# Mutating a nanobody against caltractin

The binder covers a largely hydrophobic surface of caltractin from Chlamydomonadales. Several helices and their adjoining loops present phenylalanine, leucine, isoleucine and methionine side chains, with glutamates among them. All structures here are computed models, and all binding outcomes are predictions drawn from them, not measurements.

Target sequence: MTAKMGERDSREEIIKAFRLFDDDGSGTITLKDLRRVAKELGENLTDEELQEMIDEADRDGDGEINEEEFIRIMKKTSLF

Starting nanobody (VHH): QVQLQESGGGVVGPGGSLRLACAFSGRTSSIGITAWFRQTPGEERDFVAAINRLFGPTSYGDFVEGRFTITRDNAKNTVNLQMNFLKPEDTADYYCAASKSYFHADHWDYWGQGTQVTVSS

Predicted structure:
């Protein structure tokens, strides 16, 4: 299936990323989740910057990012 | 403000490999999605690859055909493009670009000056 090379479903990559951040399986990405992963990746993001990310994605205003919200915003530009 | 600087371009024979790097300086927390584009004279820029520096997803242009890999090194403030099995058609100026958003790129806020890749047959 050589025609399938590089044909990874972007939705699967996005869901995989979501699950990496939501390591306790709660169904949401929280500020604590973002802080943990950012530190592991060597990013020097402040809590304010991390909260801005949550606010950008959080449609229902509960302060967390559920899987559907994450997929929606990640696919907004059609790159992923 | 953020500045992007490409490096790693050069001349290589067909089937060869090159590794491009895009180094960020300035307020690097403002760099979310990072991409590589390429351009030949008289043509529009072609999308090569993108990576979300925080969340990880990657995307590639169809012509890449599994030959290129985009990676991030957030501790060094770089995004790299490993190019393998290079073909003469890959000859172009390669540019990195970045969006301020960690989720999407409606447009690219920052651009580098480019690095030339030449694959001579």
């Amino acid at each position: 299936m050589t025609a399938k090379m590089g044909e990874r479903d972007s939705r699967e990559e996005i869901i995989k990323a979501f699950r990496l951040f939501d390591d306790d399986g709660s169904g949401t990405i929280t500020l604590k989740d973002l802080r943990r992963v950012a530190k592991e990746l060597g990013e020097n993001l402040t809590d304010e910057e991390l909260q801005e990310m949550i606010d950008e994605a959080d449609r229902d205003g509960d302060g967390e990012i559920n899987e559907e919200e994450f997929i929606r915003i990640m696919k907004k530009t059609s790159l992923f | 403000q953020v500045q992007l600087q490409e490096s790693g371009g050069g001349v290589v024979g067909p089937g060869g490999s090159l590794r491009l790097a895009c180094a960020f300086s300035g307020r690097t927390s403002s760099i979310g999605i990072t991409a590589w584009f390429r351009q030949t004279p008289g043509e529009e820029r072609d999308f090569v690859a993108a990576i979300n520096r925080l969340f990880g997803p990657t995307s590639y242009g169809d012509f890449v055909e599994g030959r290129f890999t985009i990676t991030r090194d957030n501790a060094k403030n770089t995004v790299n493009l490993q190019m393998n099995f290079l073909k003469p058609e890959d000859t172009a100026d390669y540019y990195c670009a970045a969006s301020k958003s960690y989720f999407h790129a409606d447009h690219w806020d920052y651009w580098g000056q480019g690095t030339q890749v030449t694959v001579s047959s």

Numbering is sequential along each chain, without an antibody numbering scheme. Mutations are always in the binder. Each design is built on and compared with the baseline, the best design so far, which is initially the starting nanobody.

## T58E/F103I

Problem: Tell me what T58E/F103I does to predicted affinity for the target.

Solution: It lowers it. In the baseline, CDR2's Thr58 hydrogen-bonds to target Glu13, while CDR3's Phe103 packs against target Met53, Glu56, Ala57, Phe70, Ile73 and Met74. The variant has no reliable modelled pose. Glutamate may repel Glu13, and isoleucine may underfill the ring's site, but the two effects cannot be separated.

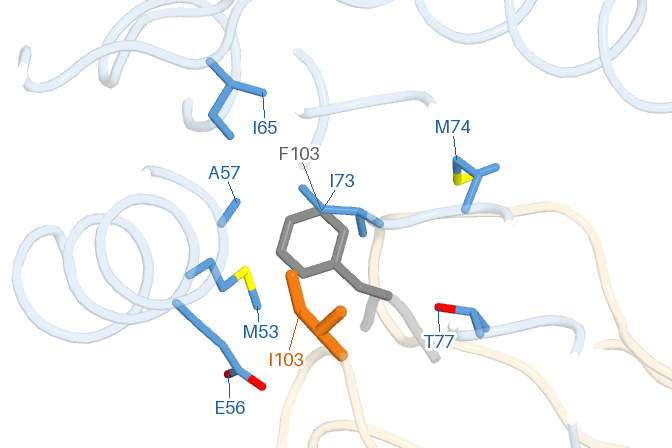
F103I near target Met53, Ile73 and Met74, with the old side chain gray, the new one orange and target residues blue. Each close-up shows one of several predicted models, with close polar atoms joined by dashes; the text goes by what most predictions agree on, which may be fewer bonds.

## L54I

Problem: Might the L54I variant be expected to bind the target more poorly?

Solution: No; binding should be similar. Leu54 in CDR2 rests against target Phe21, Ala38 and Met53. Isoleucine keeps Met53 and trades the others for Glu43. Matching size and hydrophobicity probably make the swap tolerable, but without a gain the baseline keeps leucine.

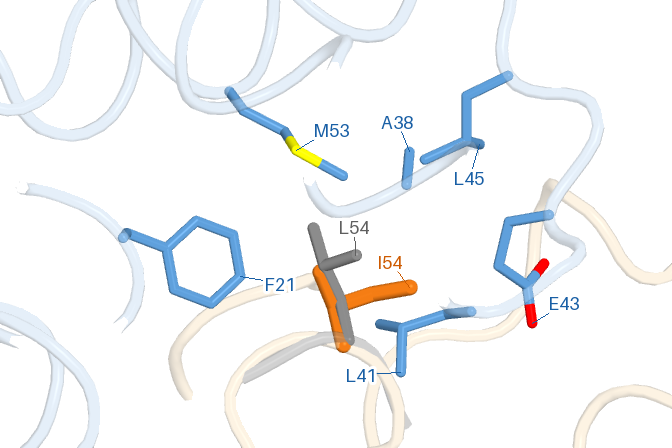
L54I among target Phe21, Ala38, Glu43 and Met53.

## F103S

Problem: Determine whether predicted binding rises after F103S.

Solution: No, it falls, and the binder can no longer be placed with confidence. Small, polar serine cannot replace a ring lying against target Met53, Phe70, Ile73 and Met74. Made alone, this mutation suggests that the site needs hydrophobic bulk.

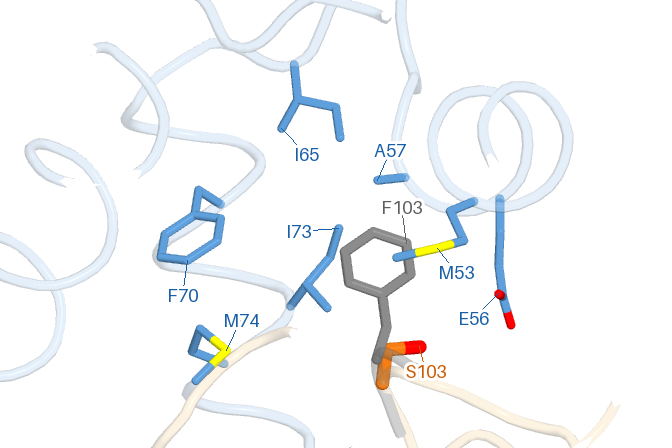
F103S beside target Met53, Phe70, Ile73 and Met74.

## F103Y/H104Y

Problem: Is predicted binding to the target diminished in the F103Y/H104Y variant?

Solution: No; it is enhanced. Tyr103 keeps phenylalanine's packing and adds a hydrogen bond to the backbone of target Met53. Tyr104, like histidine, hydrogen-bonds to target Glu56 and lies against Ile73, Lys76 and Thr77. Binder Phe55 also gains contact with Met53. Adding a polar bond while preserving ring packing plausibly helps, though neither mutation is tested alone. Both enter the baseline.

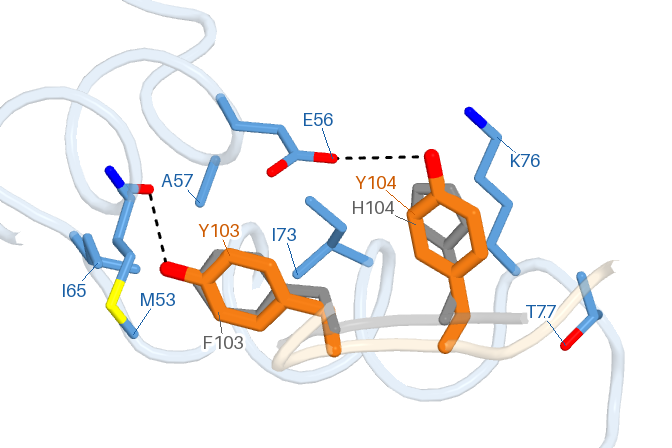
F103Y/H104Y with target Met53, Glu56, Ile73, Lys76 and Thr77.

## R53S/Y104M

Problem: Would ordering R53S/Y104M give me a better predicted binder than I have now?

Solution: No, the prediction is a worse binder, with an uncertain pose. Serine cannot make the salt bridge from CDR2's Arg53 to target Glu43. Methionine lacks both the ring of Tyr104 and the hydroxyl for bonding to target Glu56. Either loss could be responsible.

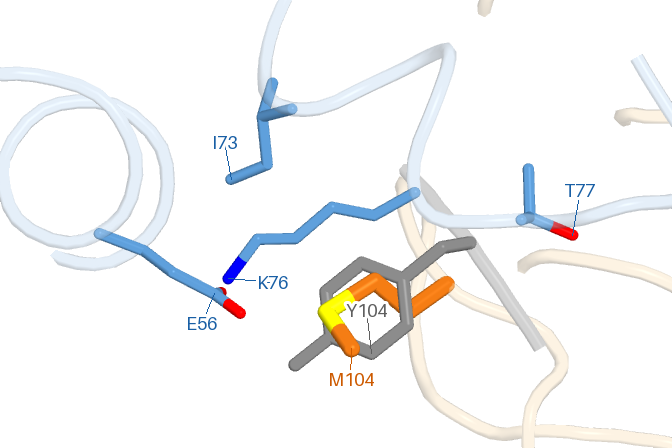
Y104M near target Glu56, Ile73, Lys76 and Thr77.

## I33Y/I51M

Problem: Tell me what I33Y/I51M does to modelled affinity.

Solution: It lowers it sharply. Ile33 in CDR1 packs against Leu79 and Phe80 at the target's C-terminus, and Ile51 in CDR2 only grazes Phe80. Tyrosine might crowd that tail, or methionine might disturb CDR2's support. With no dependable pose, both remain guesses.

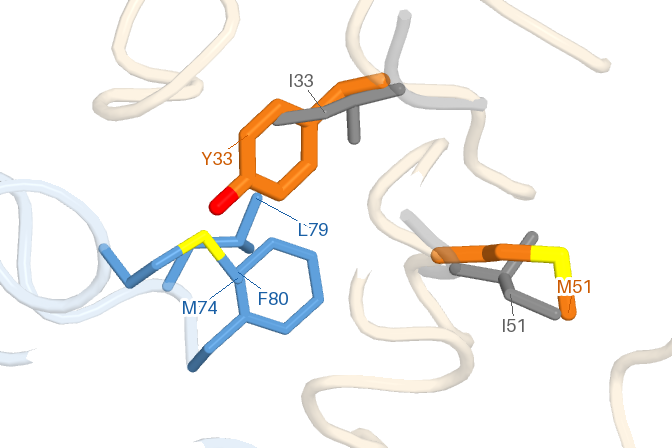
I33Y/I51M laid onto the baseline's pose, near target Met74, Leu79 and Phe80.

## P57V/D106Y

Problem: Might the P57V/D106Y variant be expected to bind more poorly?

Solution: Yes, poorer binding is expected. In CDR2, valine retains Pro57's contacts with target Glu13, Ile14 and Met74 but loses Phe80. In CDR3, Asp106 hardly reaches target Thr77, whereas Tyr106 packs on Phe80.

The pose shifts: binder Arg53 gains packing on target Glu43, but binder Ile33 loses Phe80, and binder Phe47 and Ala50 lose Leu79. The new contacts apparently fail to make up for a disturbed hold on the target's tail.

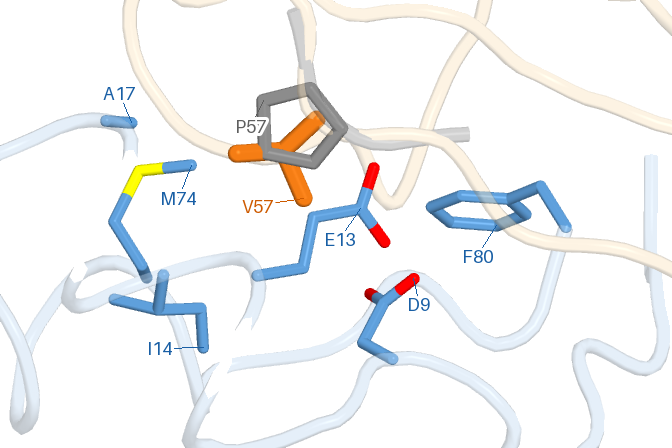
P57V near target Glu13, Ile14, Met74 and Phe80.

## I31V/N52S

Problem: Determine whether predicted binding rises after I31V/N52S.

Solution: Yes, it rises greatly. Neither isoleucine nor valine at CDR1 position 31 steadily touches the target, and Ser52 in CDR2 packs on target Phe80 as asparagine does. Binder Phe55 even loses contact with target Met53 and Met74. The contacts do not explain the gain, although smaller side chains might let the loops settle more easily. Both mutations are carried forward.

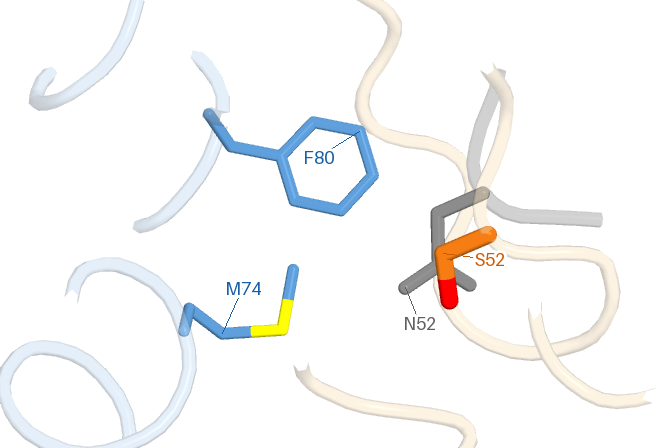
N52S beside target Met74 and Phe80.

## T34V

Problem: Is predicted binding diminished in the T34V variant?

Solution: No; it is enhanced. CDR1 position 34 has no steady target contact before or after, so any explanation is indirect. Valine replaces threonine's hydroxyl with a methyl group, which may improve packing within the nanobody. The baseline now carries I31V/T34V/N52S/F103Y/H104Y.

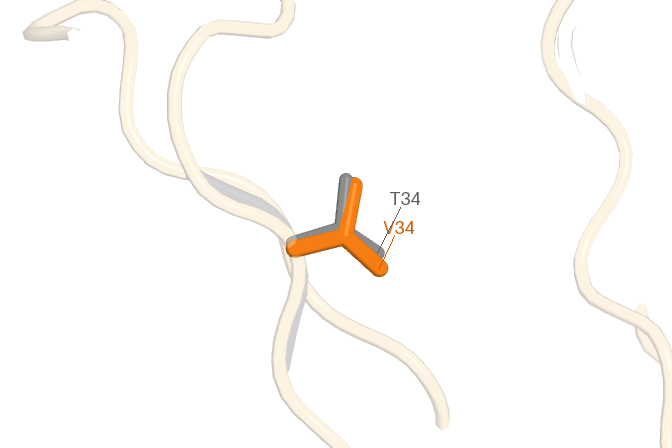
T34V, with no target residue close enough to draw.

## S101M

Problem: Would ordering S101M be expected to give me a better binder?

Solution: No, a far worse one is predicted, and its placement is unreliable. Ser101 in CDR3 hydrogen-bonds to target Glu56 in the starting design but only brushes it in this baseline. A light contact need not mean spare room: methionine may be too long for this spot, or may distort the loop.

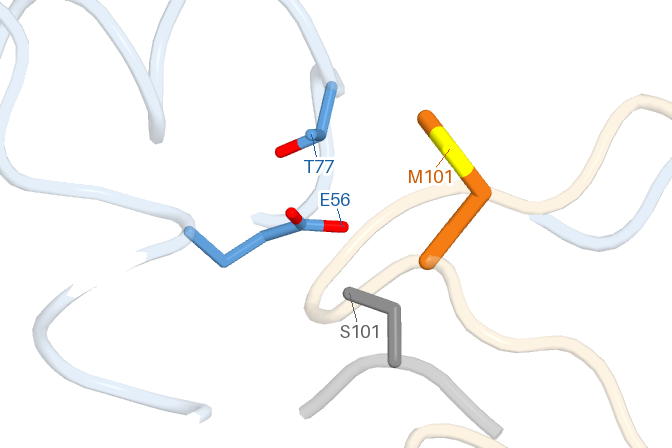
S101M near target Glu56 and Thr77.

## Y102I

Problem: Tell me what Y102I does to predicted affinity.

Solution: It lowers it greatly. Both side chains at this CDR3 position pack on target Met53, but other contacts move. Binder Ser29 exchanges its hydrogen bond to target Glu49 for a backbone bond to Glu43. Binder Leu54 leaves target Ala38 and Met53 for Leu41. The tyrosine ring may therefore help hold the neighbouring loops in position.

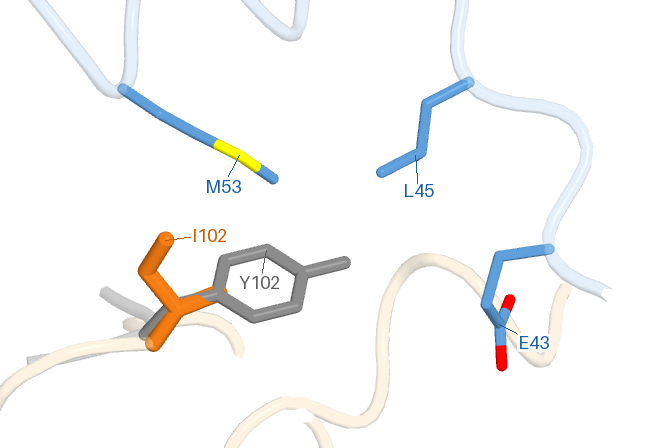
Y102I with target Glu43, Leu45 and Met53.

## L54V/T58N

Problem: Might the L54V/T58N variant be expected to bind more poorly?

Solution: Yes, much poorer binding is expected, and no convincing pose emerges. Valine may be too short to reach Leu54's partners, target Phe21, Ala38 and Met53. Asparagine may not reproduce Thr58's hydrogen-bond geometry with target Glu13. The pairing leaves each mutation's share unknown.

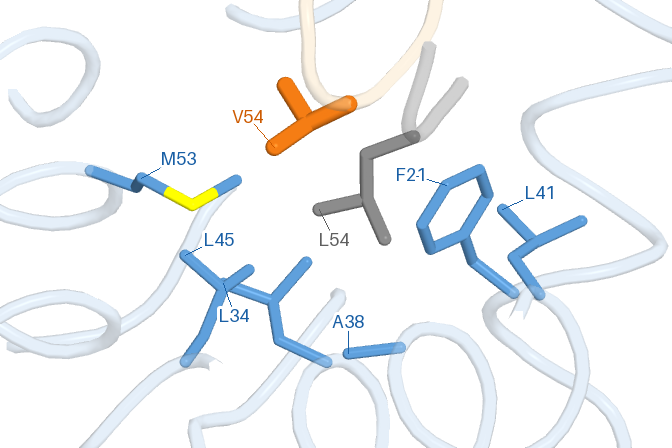
L54V among target Phe21, Leu34, Ala38 and Met53.

## I51T/A105D

Problem: Determine whether modelled binding rises after I51T/A105D.

Solution: No, it falls steeply, leaving the pose in doubt. Ile51 has little contact with target Phe80, so a polar threonine may matter mainly inside the binder. Ala105 in CDR3 hydrogen-bonds through its backbone to target Thr77. Aspartate keeps that backbone but could bring an unwelcome charge near the target's hydrophobic tail.

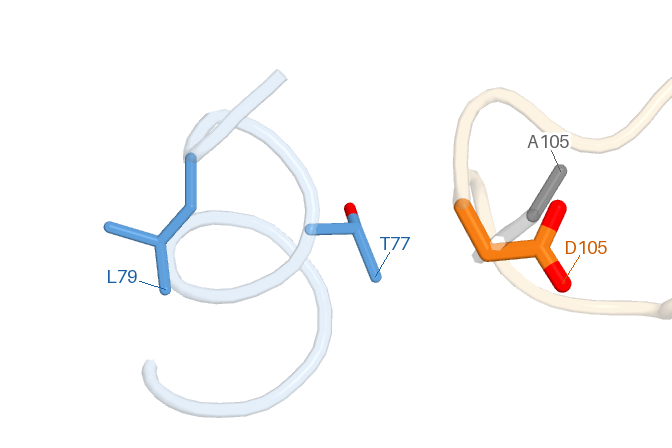
A105D beside target Thr77 and Leu79.

## L54Y

Problem: Is predicted binding diminished in the L54Y variant?

Solution: Yes, severely, and the model finds no trustworthy pose. The pocket formed by target Phe21, Ala38 and Met53 accepts leucine or isoleucine. Tyrosine's rigid ring and polar tip probably exceed what it can accommodate.

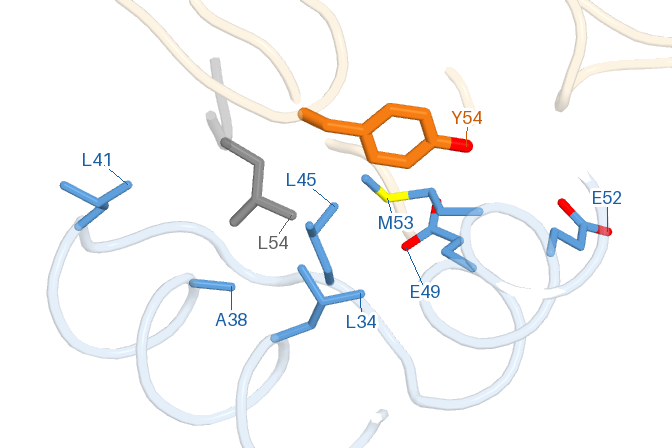
L54Y near target Leu34, Ala38, Leu45 and Met53.

## L54W

Problem: Would ordering L54W give me a better predicted binder than the baseline?

Solution: No, a much worse one is expected, again without a settled pose. Tryptophan offers more hydrophobic surface than leucine to target Phe21, Ala38 and Met53, but that helps only if it fits. Together with tyrosine, it points to a size limit.

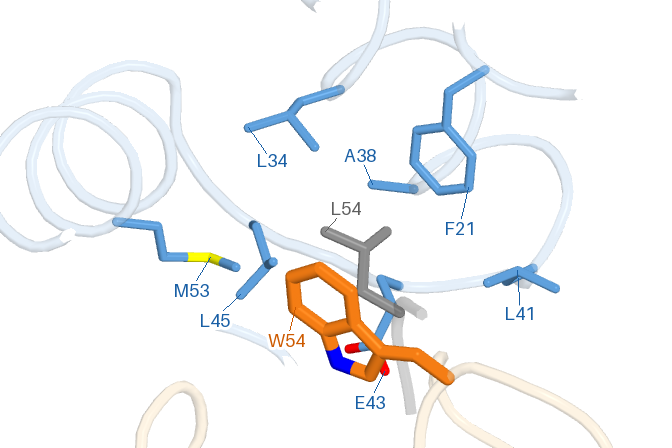
L54W among target Phe21, Ala38, Leu41 and Met53.

## S29H/Y102I

Problem: Tell me what S29H/Y102I does to computed affinity.

Solution: It lowers it markedly, and the pose is unresolved. The mutations replace CDR1's Ser29, which hydrogen-bonds to target Glu49, and the Tyr102 ring against target Met53. Y102I alone already carries a large predicted penalty, so histidine offers no rescue, but its own effect is unknown.

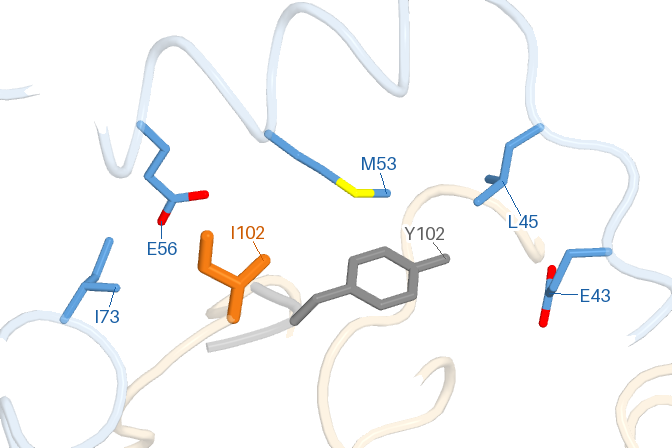
Y102I in the variant laid onto the baseline's pose, near target Leu45, Met53 and Glu56.

## Y104R

Problem: Might the Y104R variant be expected to bind more poorly?

Solution: Yes, far poorer binding is expected. In this baseline, Tyr104 packs on target Ile73, Lys76 and Thr77, without its earlier hydrogen bond to Glu56. Arginine forms a salt bridge with Glu56, but loses Ile73 and brings positive charge close to Lys76. Repulsion and lost ring packing probably outweigh the new bridge.

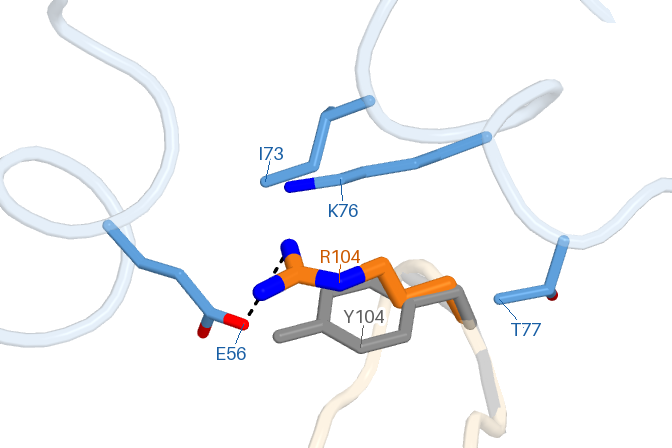
Y104R with target Glu56, Ile73, Lys76 and Thr77.

## I51Y/L54T

Problem: Determine whether predicted binding rises after I51Y/L54T.

Solution: No, it drops sharply, with no credible pose. Threonine is shorter and more polar than Leu54, a likely mismatch for target Phe21, Ala38 and Met53. Tyrosine at position 51, where isoleucine just skims target Phe80, might also crowd CDR2. Either or both could account for the drop.

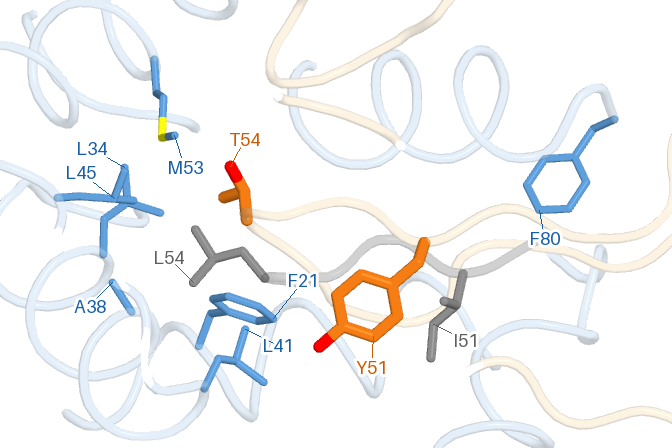
I51Y/L54T with target Phe21, Ala38, Met53 and Phe80.

## L54M

Problem: Is predicted binding diminished in the L54M variant?

Solution: No, it is essentially undiminished. Methionine keeps leucine's contacts with target Phe21, Ala38 and Met53 and adds Leu34, while binder framework residue Arg72 loses target Leu41. A flexible hydrophobic chain of similar volume seems to fit without a net benefit, so the baseline retains leucine.

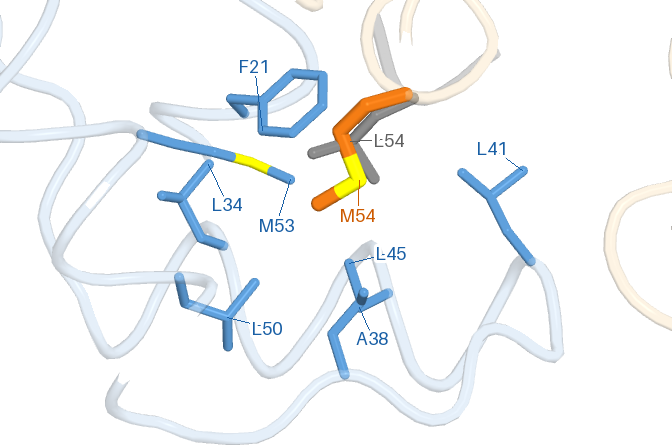
L54M among target Phe21, Leu34, Ala38 and Met53.

## The best design

The best design carries I31V/T34V/N52S/F103Y/H104Y. It is predicted to bind far better than the starting nanobody, and its interface is modelled with confidence.

Final sequence: QVQLQESGGGVVGPGGSLRLACAFSGRTSSVGIVAWFRQTPGEERDFVAAISRLFGPTSYGDFVEGRFTITRDNAKNTVNLQMNFLKPEDTADYYCAASKSYYYADHWDYWGQGTQVTVSS

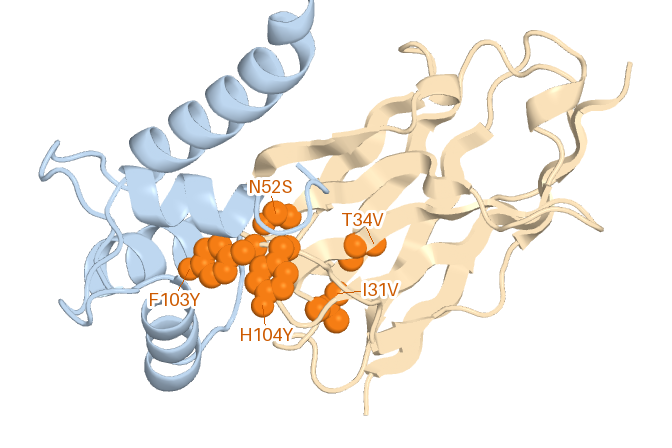
The whole final complex, with the target pale blue, the binder pale orange and side chains that differ from the start as orange spheres.

## What this target wants

The predictions favor hydrophobic packing from both CDR2 and CDR3. Binder position 54 suits a medium-sized, non-aromatic side chain (leucine, isoleucine or methionine) near target Met53. Binder Phe55, never mutated here, lies against target Phe21, Leu34 and Phe70. CDR3 does best with tyrosines at 102, 103 and 104, covering the target surface from Met53 to Thr77.

The favored design also holds the target's Leu79–Phe80 tail with binder Ile33, Phe47, Ala50, Ser52, Pro57, Ser59 and Trp108. Binder Ser29, Arg53 and Thr58 pair with target Glu49, Glu43 and Glu13, respectively. These polar partners and Ile51 are changed only alongside other mutations, so keeping them is prudent but not shown to be essential. The models also prefer valine at binder position 34 and the Val31/Ser52 pair, for reasons the contacts leave open.

The predictions argue against large rings at binder position 54, methionine in place of the small Ser101, loss of the ring at 102 or 103, and arginine at 104, where it sits beside target Lys76.